The target is a MaoC-like domain-containing protein.

Target sequence: MSTVLDKSPALGRELLAGAVRSLRKHPSAGAPYPDTRLVLRGVRPDAARLARYARLCAFPAPSGHLPLPYLHVLAFPLTVRLLGARDFPLPLPGLVHTSVELVGHAPLPVPEPYELAVRVSGLAPHRRGTEATVVTQARLSGQPVWESRSTYLSRHRTPEGAAPAPPPAPTAPLPPLASWDLPGGLGRAYAAASGDRNPIHLTRLTARLFGFPRAIAHGMWTAARCLAQYGDVPAVRVEFRAPVPLPGVVRYGAEGDRFELRGGDGRVHVSGRVGGVP

Starting minibinder: MEPPEEMTEKEKRALREAYRIMRRYYEAERRRGRHHHSEEEVHRFRVVAISILMILADSEHPSKRLLRLIDALNRAKSKEEIMEVLERFLEEL

The two are predicted to dock like this:
Amino acid sequence: MSTVLDKSPALGRELLAGAVRSLRKHPSAGAPYPDTRLVLRGVRPDAARLARYARLCAFPAPSGHLPLPYLHVLAFPLTVRLLGARDFPLPLPGLVHTSVELVGHAPLPVPEPYELAVRVSGLAPHRRGTEATVVTQARLSGQPVWESRSTYLSRHRTPEGAAPAPPPAPTAPLPPLASWDLPGGLGRAYAAASGDRNPIHLTRLTARLFGFPRAIAHGMWTAARCLAQYGDVPAVRVEFRAPVPLPGVVRYGAEGDRFELRGGDGRVHVSGRVGGVP
Amino acid sequence: MEPPEEMTEKEKRALREAYRIMRRYYEAERRRGRHHHSEEEVHRFRVVAISILMILADSEHPSKRLLRLIDALNRAKSKEEIMEVLERFLEEL
Repeated sequence: MSTVLDKSPALGRELLAGAVRSLRKHPSAGAPYPDTRLVLRGVRPDAARLARYARLCAFPAPSGHLPLPYLHVLAFPLTVRLLGARDFPLPLPGLVHTSVELVGHAPLPVPEPYELAVRVSGLAPHRRGTEATVVTQARLSGQPVWESRSTYLSRHRTPEGAAPAPPPAPTAPLPPLASWDLPGGLGRAYAAASGDRNPIHLTRLTARLFGFPRAIAHGMWTAARCLAQYGDVPAVRVEFRAPVPLPGVVRYGAEGDRFELRGGDGRVHVSGRVGGVP
Repeated sequence: MEPPEEMTEKEKRALREAYRIMRRYYEAERRRGRHHHSEEEVHRFRVVAISILMILADSEHPSKRLLRLIDALNRAKSKEEIMEVLERFLEEL
């Protein structure tokens, strides 16, 4: 069922309502979830806000086209309304982004009004909880121009969580190309630019609430930062394999269409591939 | 750069509103006779209190006093202690 909104939801109010509604939620992979598709028309990127986002993610100087991940940011108030709803079974605070796929079908012009649509496409069991899949679509003048598919993990105890962890998949490092110092305030800066104020990203103390000893970077910042090294690409798939702690150092490696961020201990935190190949 | 010591006006408003919201839910449960809460229920209550604070404070540079409030909430072991922490910091505004 599609629900057409008159205006973008007020993000602060949606985050607040979603947090409060979470008091009574009990996550389960088998829980029913709404089949609602939220639609917002006439979404026009704001040049100043886009410039701040692009600078923070190290995209090159402004062009006439949006960076591939930016429509995900513009759709975030719709996502929060869906995931914060009473009939959505997962608590909103502390959701962890586990993967994203972004596909552009046409150029994404900056001055154009977009129609954005967001829906939940499924819940699945996960060793550490329940994982939701969220699909976002963008249209210009009725034509599909962009889409994304994201997975978000709500962590909770599971029978699988008591079992031994699966062995990590060993990987040879991609050629190292850069080392990035991530400041402790990066999560708060990205929250200001994107609206994503999930407490896991904000401070050491709020992250500890969810079992993270330090704040962690937003997956979408890490994806965007890596994409900035490629310029204009039509597609990307990114796996957020381990939290990226703040402050910290990550090593960017890339070869051809593949990229990764590793920690100082060689652990893969982020891996991805451009061109639509998973 | 050193975080400011005292709460900003936005942080103070966030604390007042978070307390009002959490008090309402806490009192409703007490009126229904619910006084024993599992560790999971207390944790959920703590998560929501801290989330409301951080959403409303919306602070790129949280004050030291806000960080101390969050630390005290993390250490609280019951819904009653969570409310007492909020009240203590509110009285000090």

All structures and outcomes here are computed predictions rather than measurements, and real binding may differ.

What does E40K/I52H/D71V do to the binder? On its second helix, E40 grazes the target's R157 and I52 rests against target L16 and V20, while D71, on the third helix, meets target L205. Predicted affinity decreases sharply. K40 finds no stable partner, V71 stays on target L205, and H52 keeps target L16 but loses V20. The binder's N74 also loses its hydrogen bond to the target backbone. A polar histidine on a greasy patch is a plausible culprit, though the other swaps may contribute.

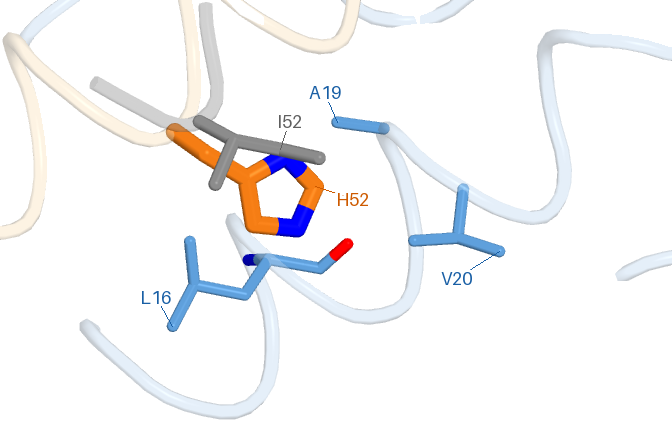
The binder's I52H swap, with the old side chain in gray, the new one in orange, and target L16, A19 and V20 in blue. Each close-up shows one of several predicted models, with close polar atoms joined by dashes; the discussion ignores those that don't recur across predictions.

How does R46M fare? In the starting design, the binder's R46 lies against target L209. Predicted affinity is essentially unchanged, and the swap is not kept. Methionine touches the same leucine, suggesting that this contact relies on arginine's hydrocarbon stem more than its charge.

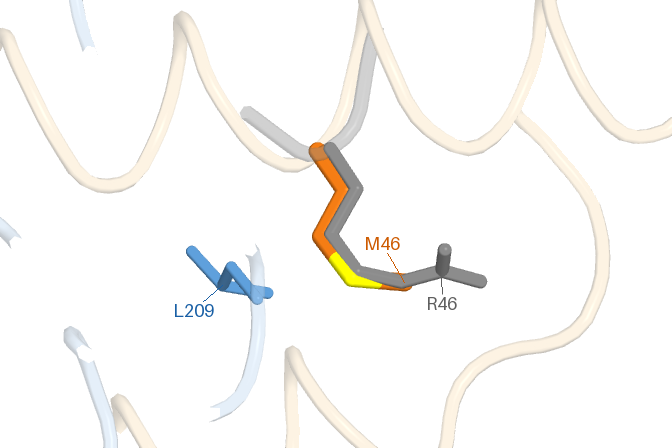
R46M on the binder, beside target L209.

What about I21R/R44Y/E60Q? On the binder's first helix, I21 touches target L16. Its R44 touches target L23 and hydrogen-bonds to the backbone of target K25, while its loop residue E60 contacts target R188 and forms a salt bridge with target R52. Predicted affinity decreases. R21 still reaches target L16, but Y44 gives up both old contacts for target P91, and Q60 trades the salt bridge for hydrogen bonds to the backbone of target R188 and A189. Losing the arginine's grip could hurt, as could placing a charge beside a leucine.

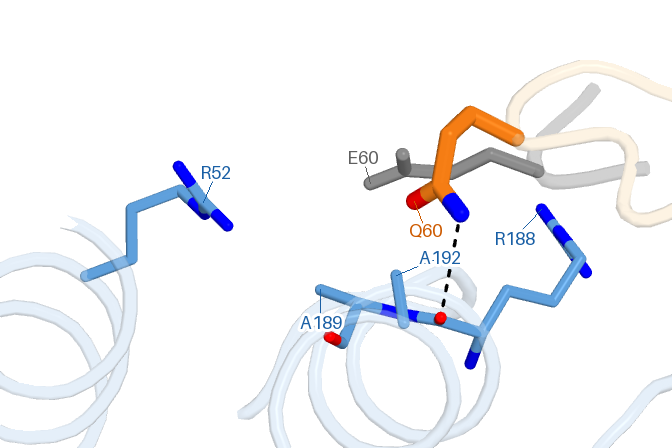
E60Q on the binder, with target R52, R188, A189 and A192.

What happens with V48F/P62D? The binder's V48 nestles against target A19 and L23 from the second helix, and P62, in the following loop, touches target R188. Predicted affinity decreases steeply. The mutant cannot be placed reliably on the target, so there are no new contacts to read. Phenylalanine may be too large for the valine's space, or the loop may need proline's stiffness.

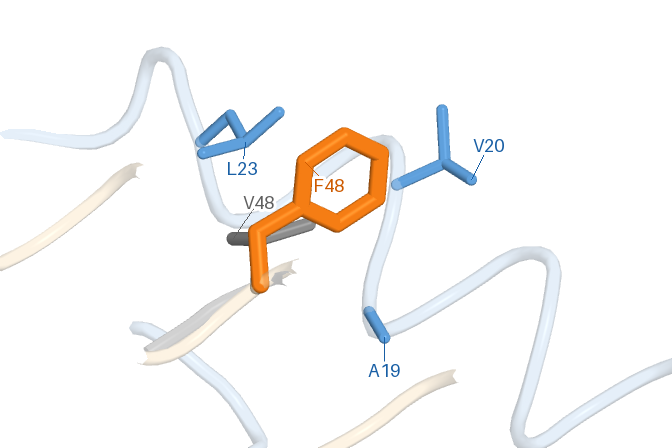
V48F on the binder, near target A19, V20 and L23.

And I52W alone? This replaces the binder isoleucine that sits on target L16 and V20. Predicted affinity decreases, leaving the starting sequence as the best design so far. Tryptophan keeps both contacts and adds a hydrogen bond to the backbone of target L16, but that leucine now touches binder I55 in place of I21. The bulky ring probably disturbs the surrounding fit. Together with the histidine mutant, this hints that an aliphatic side chain suits the spot better than a ring.

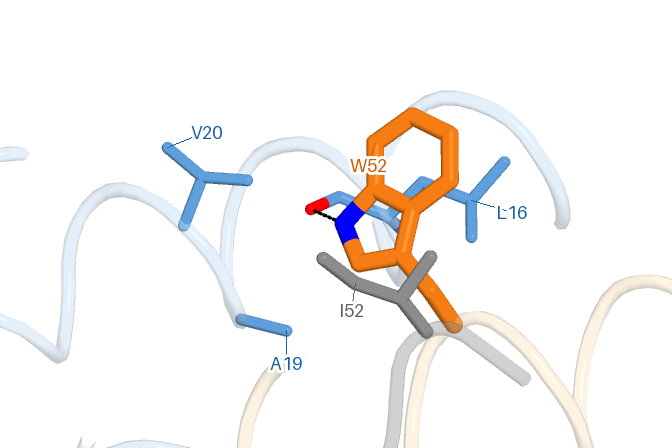
I52W on the binder, with target L16, A19 and V20.

Does K79M make a difference? K79, on the binder's fourth helix, has no lasting contact with the target. Predicted affinity increases, and this mutant becomes the best design so far. M79 has no regular partner either, but elsewhere binder E29 gains a salt bridge to target R24, binder Y25 also meets that arginine, and binder Y25 and I52 both leave target V20. The effect seems indirect, and the contacts do not explain how it arises.

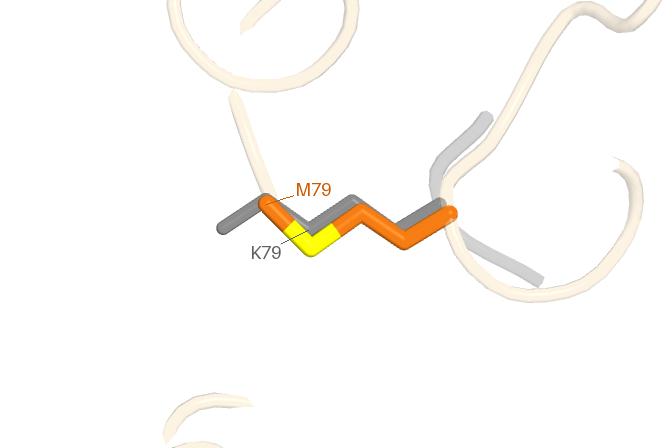
K79M on the binder, with no target residue close enough to draw.

What does adding K10R do? The binder's K10, on the first helix, has no consistent target partner. Predicted affinity stays about level, so lysine remains. Arginine makes no lasting contact either and preserves the charge, which probably leaves the interface little to notice.

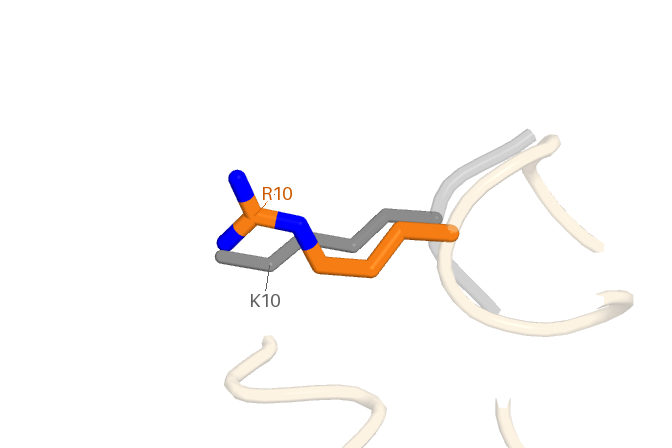
K10R on the binder, with no target residue near enough to show.

How does the pair V47S/D58P compare? On the binder's second helix, V47 touches target P93, L209 and F210, and in the loop its D58 forms a salt bridge with target R197. Predicted affinity increases, and both swaps join K79M. S47 retains target L209 and F210, and P58 leans on target R197 without the charge pairing. Binder I21, R44 and I55 gain contacts with target V20, P91 and L16, respectively. A smaller side chain may let the helix settle, or proline may steady the loop, but neither swap is tested alone.

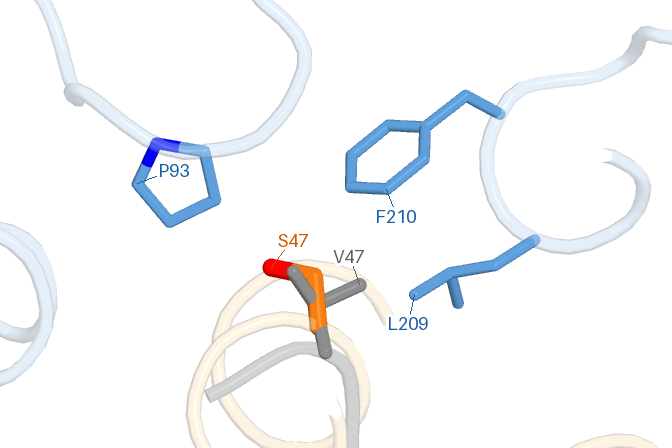
V47S on the binder, with target P93, L209 and F210.

Where does I50V/E60L/R65K lead? The binder's I50 rests on target T206 and L209, its E60 now holds target R188 only through a backbone hydrogen bond, and its R65, on the third helix, has no regular target contact. The result is an increase in predicted affinity, and all three swaps carry forward. V50 keeps both partners, while K65 remains unengaged. L60 preserves the hydrogen bond and lies against target R188 and A189. Leucine plausibly suits the arginine's stem and the alanine's methyl group, although the credit may be shared.

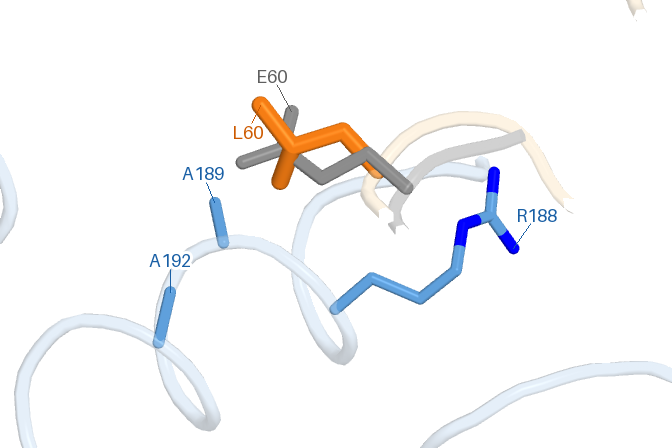
E60L on the binder, beside target R188, A189 and A192.

What comes of M22W/R32L/L60T? On the binder's first helix, M22 just brushes target L23 and R32 sits near the similarly charged target R24. Its L60 covers target R188 and A189. Predicted affinity decreases, and the mutant is set aside. W22 gains a fuller contact with target L23 and L32 has no stable partner, but binder R34 now approaches target R24, so a possible repulsion persists. T60 keeps only the backbone hydrogen bond, and losing leucine's nonpolar contact may be part of the cost.

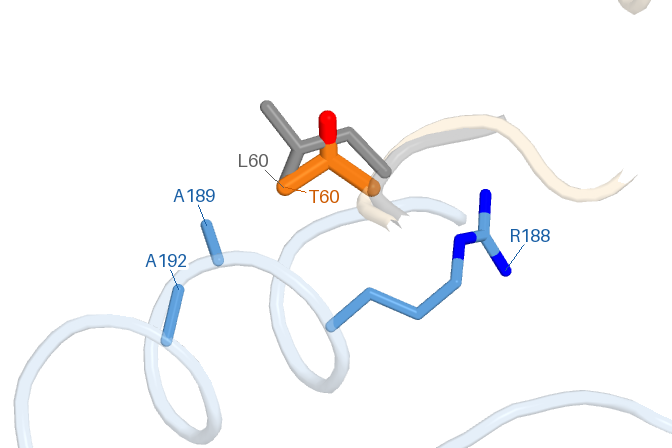
L60T on the binder, beside target R188, A189 and A192.

How about R44A/L60A/D71F? By now the binder's R44 hydrogen-bonds to the backbone of target S22 and K25 and lies against target S22, L23 and P91. Its L60 sits on target R188 and A189, and its D71 on target L205. There is a large decrease in predicted affinity. A44 only skims target L23, A60 retains just its backbone hydrogen bond, and F71 stays on target L205. Trimming two well-connected side chains is the likely reason.

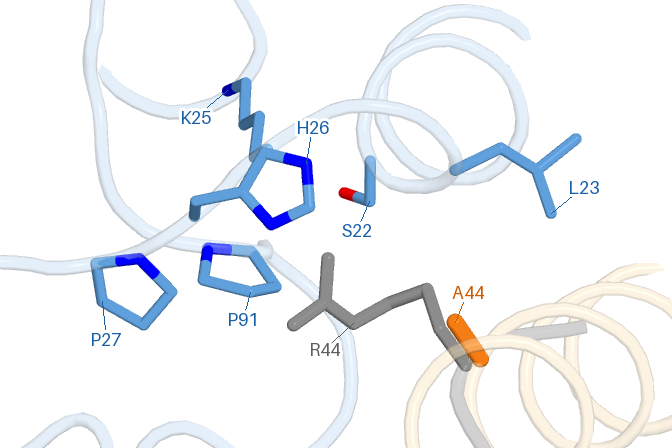
R44A on the binder, with target residues including S22, L23, K25 and P91.

What is the effect of R44Q/L56F/P62M? Besides the same arginine, with its two bonds to the target backbone, this changes binder L56, which hardly reaches target L16, and binder P62, which touches target R188. Predicted affinity again decreases sharply. Q44 holds target S22 and L23 but loses K25 and P91, while F56 settles on target L16. M62 moves to target T203, and binder P58 and L60 no longer lie against target R197 and R188. Glutamine's shorter reach and a rearranged loop could both contribute.

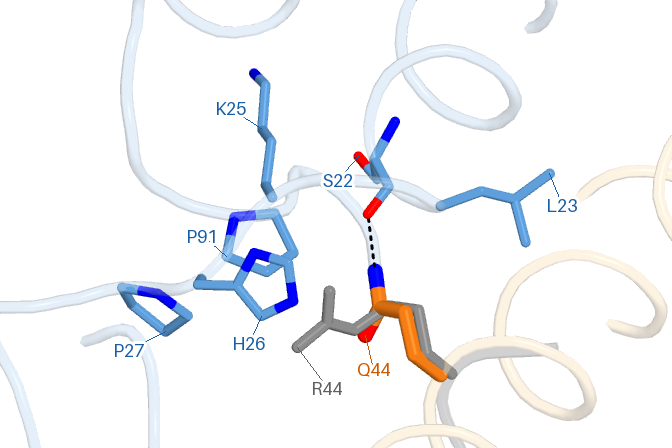
R44Q on the binder, with target residues including S22, L23, K25 and P91.

How does the design respond to E29L/R44A/F45L? Binder E29 supplies the salt bridge to target R24, and binder R44 and F45 both touch target L23, with the arginine also bonding to the nearby backbone. This mutant's predicted affinity decreases greatly. No dependable bound arrangement emerges, so new contacts are unknown. Changing three residues that hold one short stretch of the target may remove too much support.

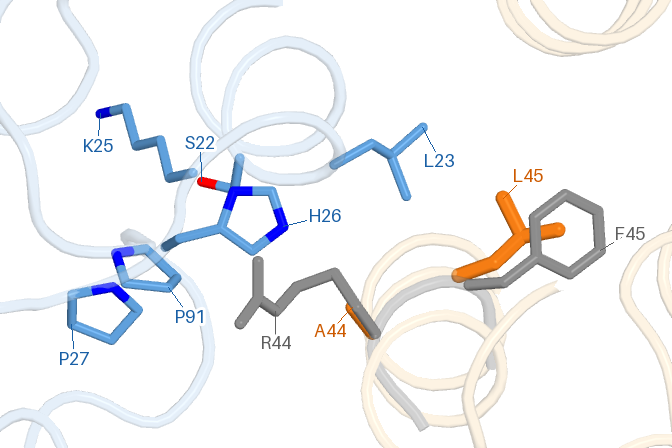
R44A/F45L on the binder, with target residues including S22, L23, K25 and P91.

What does Y25F change? The tyrosine, on the binder's first helix, lies against target L23 and R24. Predicted affinity holds roughly steady, and the swap is not adopted. Phenylalanine keeps both contacts, suggesting that the ring matters more than the hydroxyl.

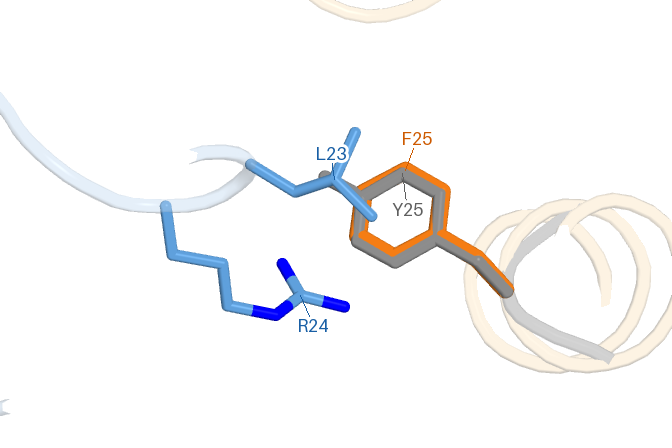
Y25F on the binder, next to target L23 and R24.

The best design overall carries V47S/I50V/D58P/E60L/R65K/K79M. Its interface is modelled with confidence, and its predicted affinity is far higher than the starting design's.

Final sequence: MEPPEEMTEKEKRALREAYRIMRRYYEAERRRGRHHHSEEEVHRFRSVAVSILMILAPSLHPSKKLLRLIDALNRAKSMEEIMEVLERFLEEL

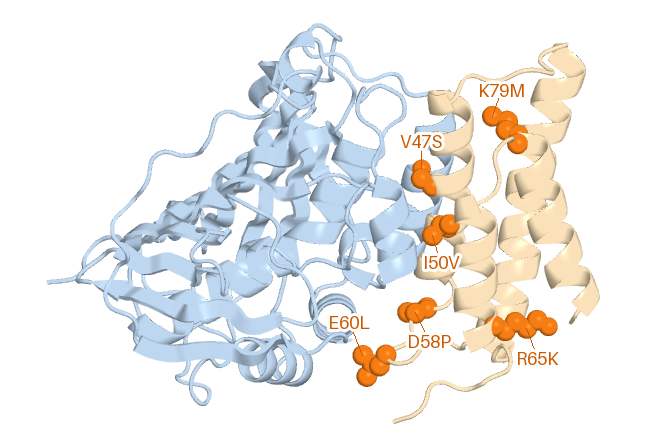
The whole final complex, with the target in pale blue, the binder in pale orange, and side chains that differ from the start as orange spheres.

The predictions favor a binder whose second helix spans two largely nonpolar target patches. Aliphatic side chains at binder positions 48, 52 and 55 cover target L15, L16, A19 and L23. Compact residues at 47 and 50, helped by binder M54 and the third helix, meet the target stretch from L202 to F210. At binder position 44 they favor arginine, which reaches the backbone of target S22 and K25. Every mutant replacing it has lower predicted affinity, though each includes other swaps.

Around that core, the favored binder has an aromatic ring at 25 and glutamate at 29 facing target R24, plus a loop with prolines at 58 and 62 and leucine at 60 against target R197, R188 and A189. Methionine at 79 helps, apparently indirectly. The predictions argue against tryptophan at binder position 52 and, less certainly because the swaps come in groups, against histidine there, a bulky ring at 48, and shortening the side chains at 44 or 60.